Biochemist: The target is a DinB family protein from a Chloroflexia bacterium: MRADDLRLLFDYSYAATGRILDATLRLAPGEFTGPPPLRGAMSLRDLLVHTLDAERGWREFLRTGIEDEEAVLEPAAFPDIAALTRAWREDETRMREWQATLDDEAMDAPEAGRGRPLWVCLTHVVNHSTQHRSEAAMILSHLGQSPGDLDFTFYLRDWTDD

The starting design is a 77-residue minibinder: SRFFDDFFDDDDSSFWYFFLYMNFFANALQRAADRGDDELAEFLFNALSELSSASDEEEFSRLARRYGDDLDRFRRR

The predicted pose of the binder on its target:
């Protein structure tokens, strides 16, 4: 995988996250933190904070080789969607700054843990976020605030017209 | 995820298989929920949760095939 292909995949992931966060901003506060519509699902806040924490945690581990379990993001630190949106935009900035330093050779570099190629680990981050975005979209649709269709093929076709 | 860490075993084919199936079910969930098909959405939510928790490639493949067959039953409804 080329470094530019990875950056395109993250451009999609952040655009899709943006649609989720915009839809979430239209909710009442109790809908953000309240019980989900399905048994076993996380609240929307818990789900989105977990997703952000995974994006942050993977970036820092892949960048530094260090796993810091004490830096885990807690849902209680995000009392409202505006706080979470700001933190996500800051995290996006850090991810983009780091990825701008990566060339095609870096894509095949082994990560510090199990020696997996960098591109595999970063592609997994997008896949993990795609799963949790679909779960968030389910909750949002139940609450009457659907984010619309988030398929990557629609992004390539419809979202990239400047 | 824990599944990614336990499942990935130096086989890039296994990674792409996992990636494509997870994306297929994620997109299906989002579409079912968007059109108000709550029974299908609940089925797909549970399927995603179980697939992401599979302990190895064999379990993942068995679950993916089973949920594919179950999805056909939903289409006949």
């Amino acid at each position: 995988m080329r470094a530019d292909d990875l950056r395109l995949l993250f451009d999609y992931s952040y655009a899709a996250t943006g649609r989720i966060l915009d839809a979430t901003l239209r909710l009442a506060p109790g809908e953000f933190t309240g019980p989900p519509p399905l048994r076993g699902a996380m609240s929307l806040r818990d789900l989105l904070v977990h997703t952000l924490d995974a994006e942050r945690g993977w970036r820092e581990f892949l960048r530094t080789g260090i796993e810091d379990e004490e830096a885990v993001l807690e849902p209680a630190a995000f009392p409202d969607i505006a706080a979470l949106t700001r933190a996500w935009r800051e995290d996006e900035t850090r991810m983009r700054e780091w990825q701008a330093t990566l060339d095609d050779e870096a894509m095949d570099a082994p990560e510090a843990g199990r020696g997996r190629p960098l591109w595999v680990c970063l592609t997994h981050v997008v896949n993990h976020s795609t799963q949790h975005r679909s779960e968030a979209a389910m909750i949002l649709s139940h609450l009457g605030q659907s984010p619309g269709d988030l398929d990557f093929t629609f992004y390539l076709r419809d979202w990239t017209d400047d | 995820s824990r599944f990614f860490d336990d499942f990935f075993d130096d086989d890039d084919s296994s990674f792409w298989y996992f990636f494509l199936y997870m994306n297929f079910f994620a997109n299906a969930l989002q579409r079912a929920a968007d059109r108000g098909d709550d029974e299908l959405a609940e089925f797909l939510f549970n399927a995603l949760s179980e697939l992401s928790s599979a302990s190895d490639e064999e379990e993942f493949s068995r679950l993916a095939r089973r949920y594919g067959d179950d999805l056909d039953r939903f289409r006949r409804r």

How does it sit?

Structural biologist: Its second helix supplies most of the interface, running along the target's helical surface from W119 to M138 and reaching the loop around D149 and D151. The binder's F4, in the first helix, nestles among target W58, V120 and H124, while its F45, in the third, lies against E135 and M138. All structures and outcomes here are computed, with each substitution's effect inferred from a prediction and never measured.

Biochemist: What happens with D5→E/Q30→M in the binder?

Structural biologist: Predicted binding is reduced. Binder D5 forms a salt bridge with target R116, which the longer glutamate only grazes. Binder Q30 hydrogen-bonds to the backbone of target G148 and L150; methionine touches S134 and L150 but cannot replace those bonds. Either loss could matter.

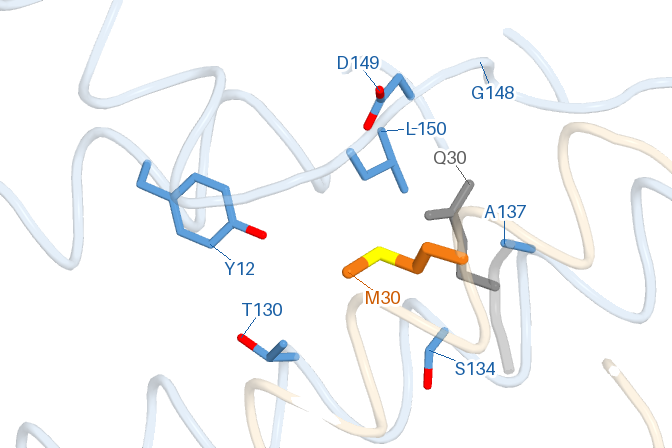
Q30→M near target S134, G148 and L150, with the old side chain gray, the new one orange and target residues blue. Dashes in these pictures mark polar contacts in a single prediction; some don't hold up in repeat predictions, and the text doesn't count them.

Biochemist: And Q30→L/F45→Y?

Structural biologist: That is expected to hurt badly. Leucine also lacks glutamine's hydrogen-bonding amide, and keeps only the contact with target A137. Tyrosine retains target E135 and M138 but loses phenylalanine's contacts with L38, G40 and A41. Both sites thin out, so the starting design remains the working design.

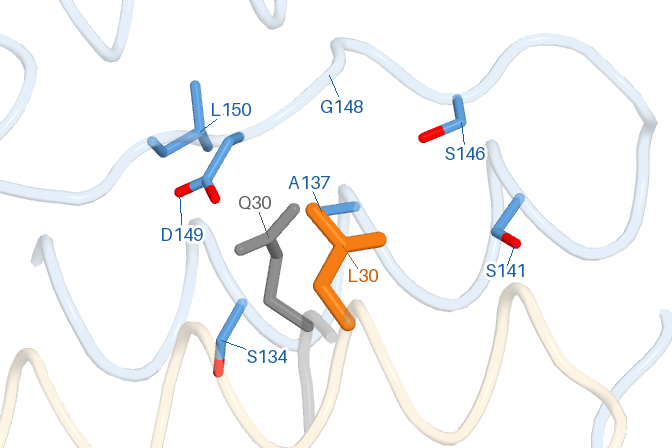
Q30→L beside target A137, G148 and L150.

Biochemist: How does R31→L/S52→K fare?

Structural biologist: It is expected to be a much weaker binder, with no reliable placement on the target. Leucine cannot form binder R31's salt bridges to target D149 and D151, a plausible cost. Lysine also adds length and charge where serine just brushes target Q131.

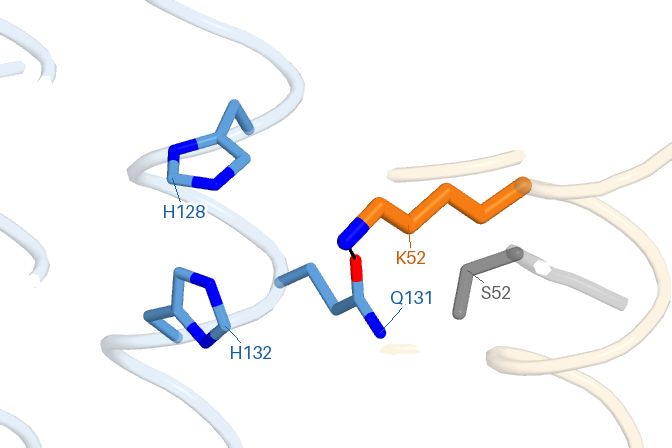
S52→K near target H128, Q131 and H132.

Biochemist: What about F19→W/A26→W?

Structural biologist: The pair is computed to be strongly unfavorable. Binder F19 rests against target T123 and N127, and binder A26 against T130. Two bulky indole rings on that face may prevent the helix from seating, though the variant's position is too uncertain to show it.

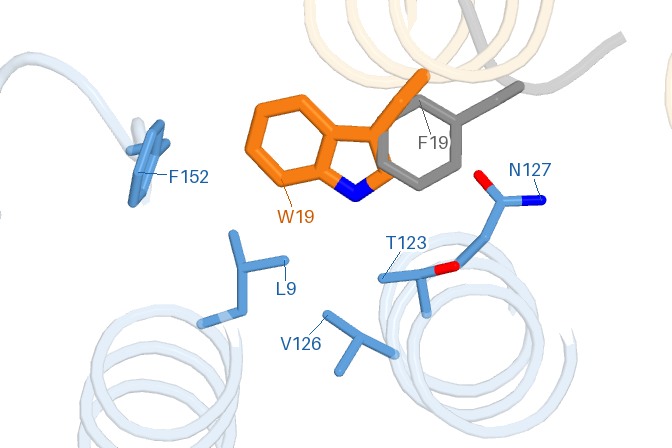
F19→W near target T123, N127 and F152.

Biochemist: What does F19→S/L29→S do?

Structural biologist: Predicted binding is sharply reduced, and no convincing complex emerges. Binder L29 normally lies across target S134, E135 and M138. Small, polar serines there and in place of F19 would remove much of the helix's nonpolar contact surface.

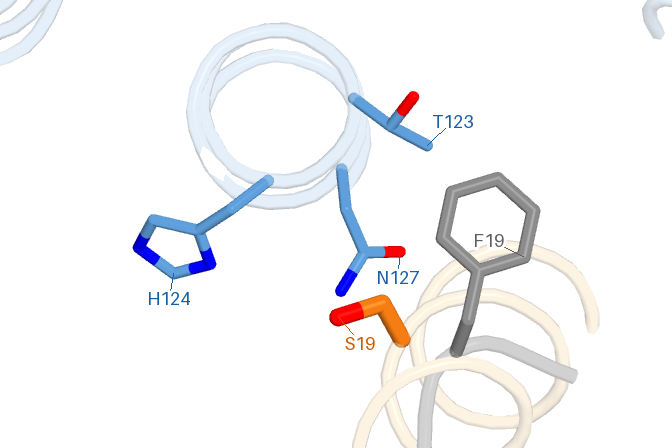
F19→S, overlaid on the earlier pose, with target T123, H124 and N127.

Biochemist: And F19→M/F45→M?

Structural biologist: This is expected to hurt. The binder shifts, with M19 meeting target L9, Y12, V126 and F152 instead of T123 and N127. Binder M45 keeps only target E135 and M138, and binder F4 loses R116, V120 and H124. Flexible methionines preserve hydrophobic character, but perhaps not the fit of the rings.

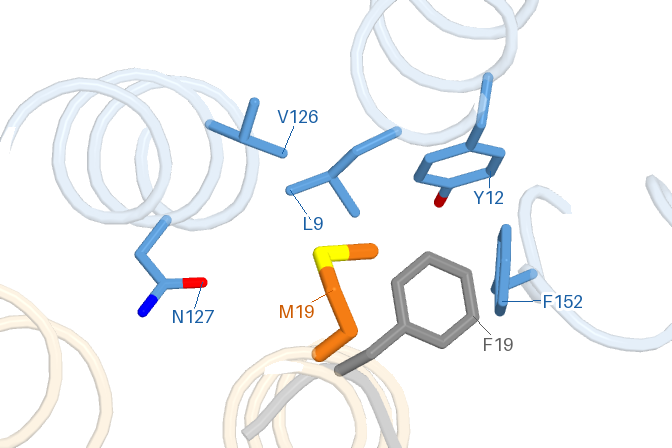
F19→M near target L9, Y12 and F152, with the old binder overlaid on the new pose.

Biochemist: What comes of A26→R/L48→W/S52→A?

Structural biologist: Expect a much weaker binder, whose position cannot be pinned down. Arginine needs far more room than alanine against target T130. Binder L48 and S52 only skim target Q131, and tryptophan adds bulk there too. Crowding is plausible, but its source is unresolved.

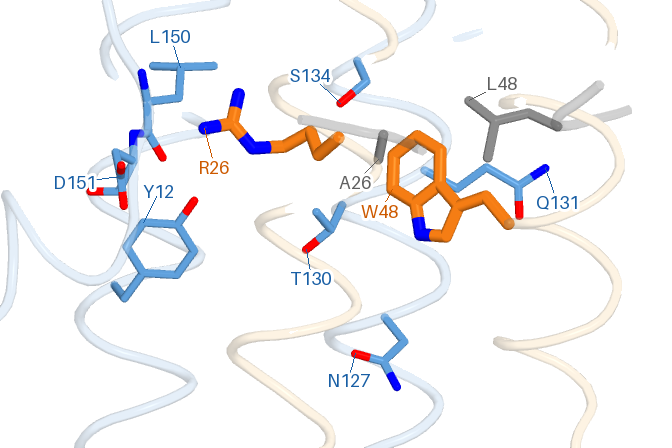
A26→R/L48→W around target T130, Q131 and S134.

Biochemist: How about F15→Y/Q30→E/L48→Y?

Structural biologist: Predicted binding drops steeply, leaving no dependable pose. Glutamate cannot donate hydrogen bonds as binder Q30 can, and would put negative charge near target D149. The tyrosines add hydroxyls where binder F15 meets target W119, V120 and T123, and where binder L48 borders Q131 and S134.

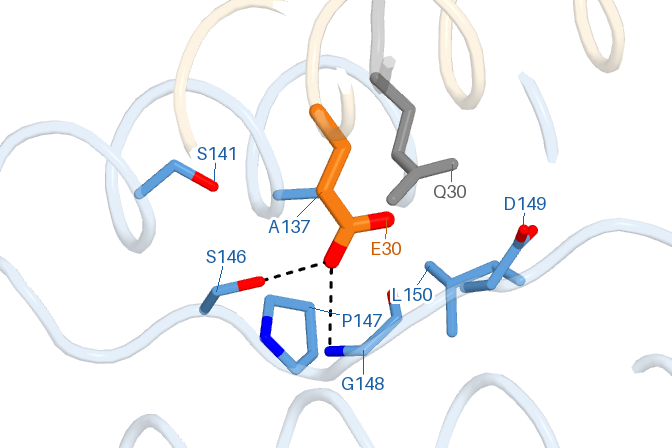
Q30→E beside target G148, D149 and L150.

Biochemist: And W16→Y/A26→H?

Structural biologist: That is computed to be very unfavorable, and the docking is uncertain. Tyrosine offers a smaller ring where binder W16 touches target W119. Histidine again enlarges binder position 26, suggesting limited room over target T130, although every such enlargement so far has come with other substitutions.

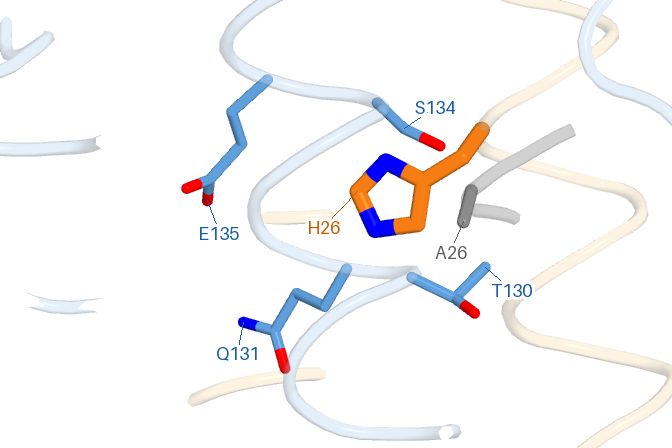
A26→H near target T130, Q131 and S134.

Biochemist: What is the result for R31→M/A33→R/D34→N?

Structural biologist: Predicted binding is greatly reduced, without a trustworthy arrangement. Methionine gives up the charge pairing with target D149 and D151. Arginine replaces a compact alanine against target M138, and asparagine alters the group that hydrogen-bonds to S146. Any of these could contribute.

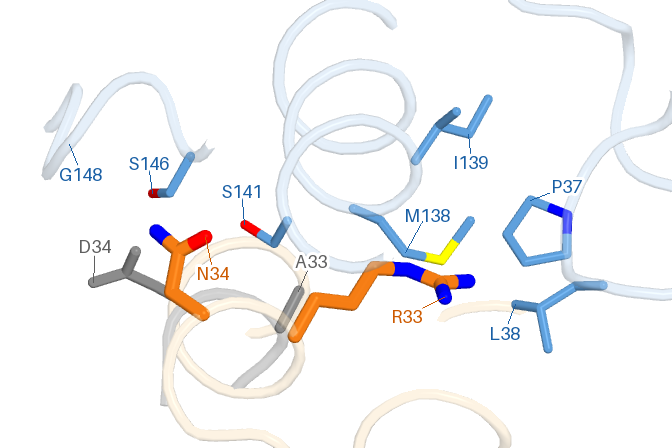
A33→R/D34→N, overlaid on the earlier pose, near target M138, S141 and S146.

Biochemist: What about F4→Y/L29→I/S52→H?

Structural biologist: These are expected to hurt considerably, and the binder finds no clear seat. Tyrosine would bring a hydroxyl among target W58, V120 and C121. Isoleucine branches closer to the backbone than leucine, perhaps fitting differently against target M138, while histidine adds a ring near Q131. The working design is still the original.

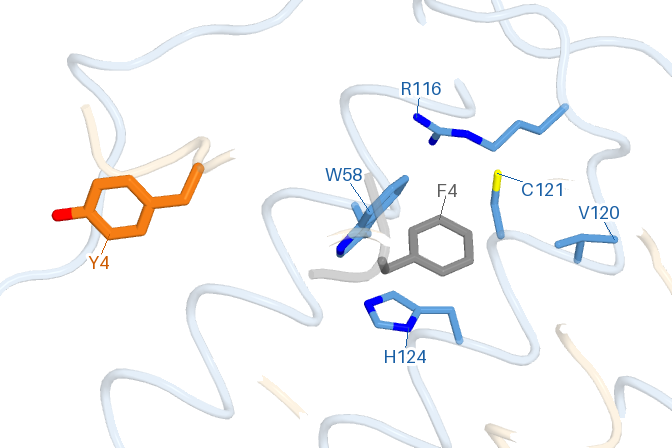
F4→Y, overlaid on the earlier pose, among target W58, V120 and H124.

Biochemist: What happens with F7→L/F15→A?

Structural biologist: Predicted binding is greatly improved, and this becomes the working design. Binder position 7 has no steady target contact before or after. At position 15, alanine keeps target W119, gives up V120 and T123, and reaches M1. Binder W16 gains target D5 and F152, and the backbone of binder F18 hydrogen-bonds to N127, although binder F4 loses R116, V120 and H124. Removing a ring may let the helix settle differently, but neither substitution is isolated.

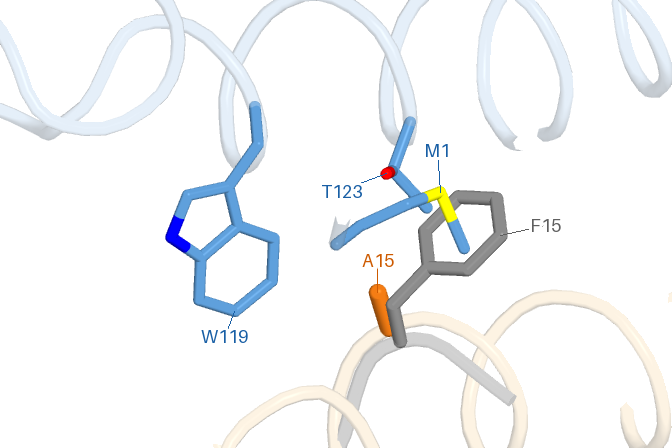
F15→A near target M1, W119 and T123, with the old binder overlaid on the new pose.

Biochemist: From there, what does A15→F/A33→V/D69→F do?

Structural biologist: It is expected to be a far weaker binder, with no credible pose. Restoring the ring beside target W119 may undo the previous gain. However, valine also adds branching against target M138, and phenylalanine removes a charge from the binder's fourth helix, at a site without steady target contact.

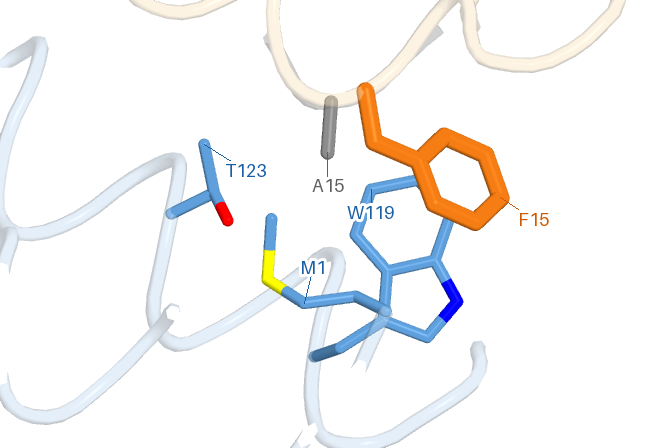
A15→F beside target M1, W119 and T123.

Biochemist: And F19→S/N23→A/F45→W?

Structural biologist: The combination is computed to be highly unfavorable, and its placement is unreliable. In the working design, F19 contacts target L9, Y12, V126 and F152, while N23 hydrogen-bonds to Y12 and the F152 backbone. Serine and alanine would forfeit much of that, and tryptophan needs extra space by target M138.

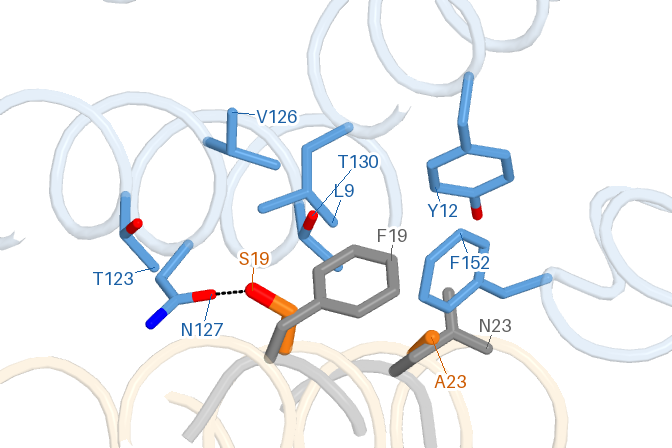
F19→S/N23→A near target L9, Y12 and F152.

Biochemist: How does F18→K/Y67→F compare?

Structural biologist: Predicted binding is essentially unchanged, so the working design stays. The binder shifts, and position 18 goes from a backbone hydrogen bond with target N127 to a glancing contact. Binder R2 gains a salt bridge to target D53, possibly compensating. Binder position 67 makes no steady contact either way.

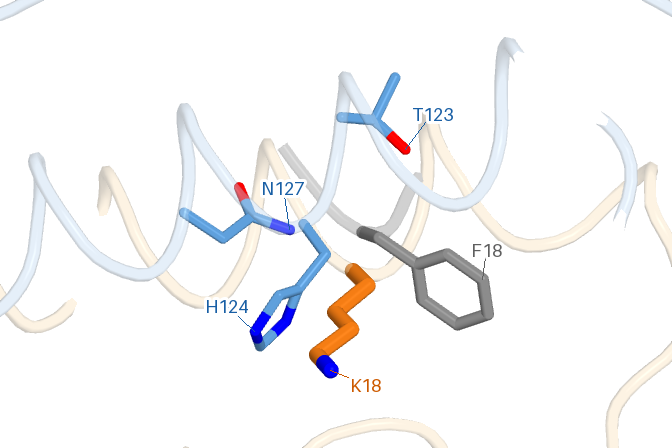
F18→K near target T123, H124 and N127.

Biochemist: What about F19→L/F45→W?

Structural biologist: Predicted binding is much reduced. Leucine touches target L9 and T123 but loses Y12, V126 and F152, and binder F18's bond to N127 disappears. Tryptophan keeps target E135 and M138, adding A41 and a hydrogen bond to E135. Extra contacts at one site evidently need not improve the whole.

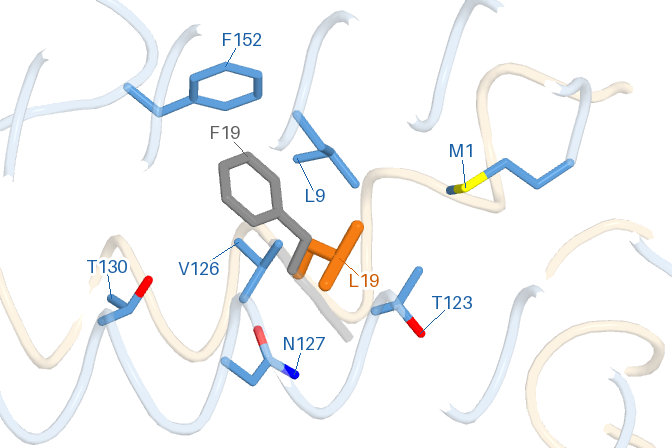
F19→L among target L9, T123, V126 and F152.

Biochemist: And F8→G/N23→T/S52→E?

Structural biologist: These are expected to help, and all three enter the working design. Binder T23 hydrogen-bonds to target N127, replacing asparagine's bonds to Y12 and F152. Binder loop position 8, previously without steady contact, now brushes target R114 and R116. Glycine's flexibility may assist the accompanying shift, in which binder F4 settles against W58, V120 and H124. Binder E52 keeps serine's hydrogen bond to target Q131 but sits near the like-charged E135, so it may not be a benefit itself.

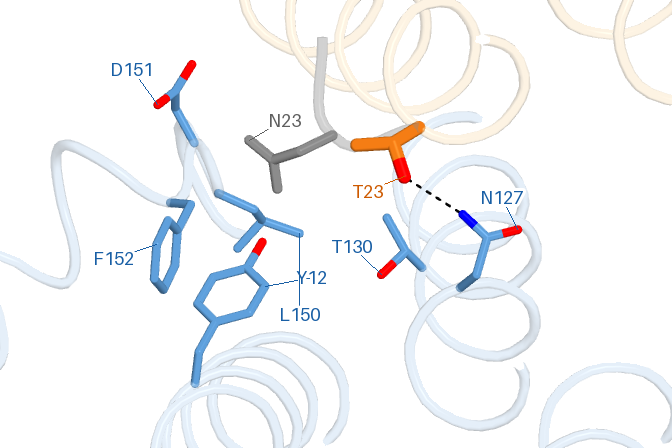
N23→T near target Y12, N127 and F152.

Biochemist: What does L29→R/Q30→N/D38→F give?

Structural biologist: A much weaker binder is expected, with no well-defined pose. Arginine puts charge where leucine meets target S134, E135 and M138. Asparagine keeps the amide but may be too short for glutamine's bonds to target D149 and the L150 backbone. Phenylalanine replaces an aspartate that scarcely reaches target H142.

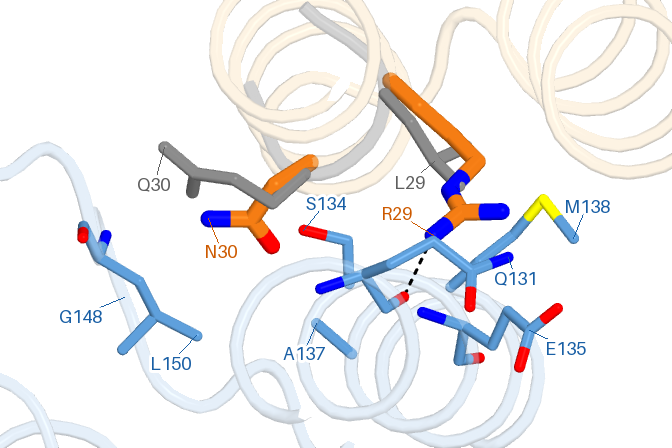
L29→R/Q30→N near target S134, M138 and L150.

Biochemist: Which design is best overall?

Structural biologist: The one carrying F7→L/F8→G/F15→A/N23→T/S52→E. It has a confidently modelled interface and is expected to bind far more strongly than the start: SRFFDDLGDDDDSSAWYFFLYMTFFANALQRAADRGDDELAEFLFNALSELESASDEEEFSRLARRYGDDLDRFRRR

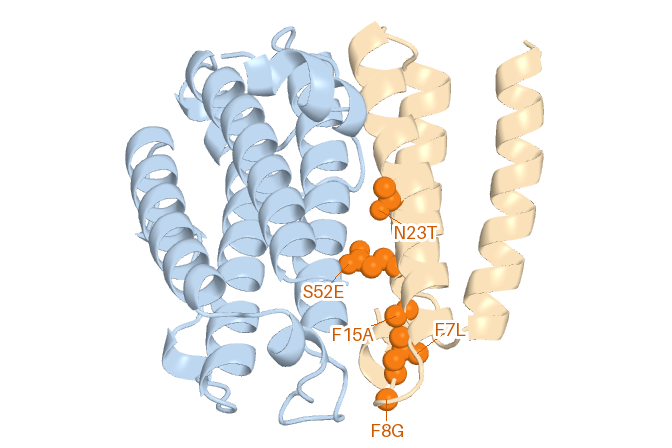
The final complex, with the target pale blue, the binder pale orange and side chains differing from the start as orange spheres.

Biochemist: So what does this target want from a binder?

Structural biologist: The predictions favor a helix pairing hydrophobic contacts with precisely placed polar groups. On the nonpolar side, binder F19 covers target V120, T123, H124 and N127, while L29 and F45 meet E135 and M138. Binder F4 lies against W58, and W16 against W119. Small residues appear to suit binder positions 15, 26 and 33.

Among the polar contacts, binder T23 bonds to target N127, Q30 reaches D149 and the L150 backbone, and D34 bonds to S146. Complementary charges pair binder R31 with target D149 and D151, and binder D6 with R114.

The predictions discourage adding bulk at those small positions, removing R31's charge, or replacing F19, L29, Q30 or F45, even with similar residues. Because the substitutions always come in groups, these preferences are inferences from recurring patterns and contacts.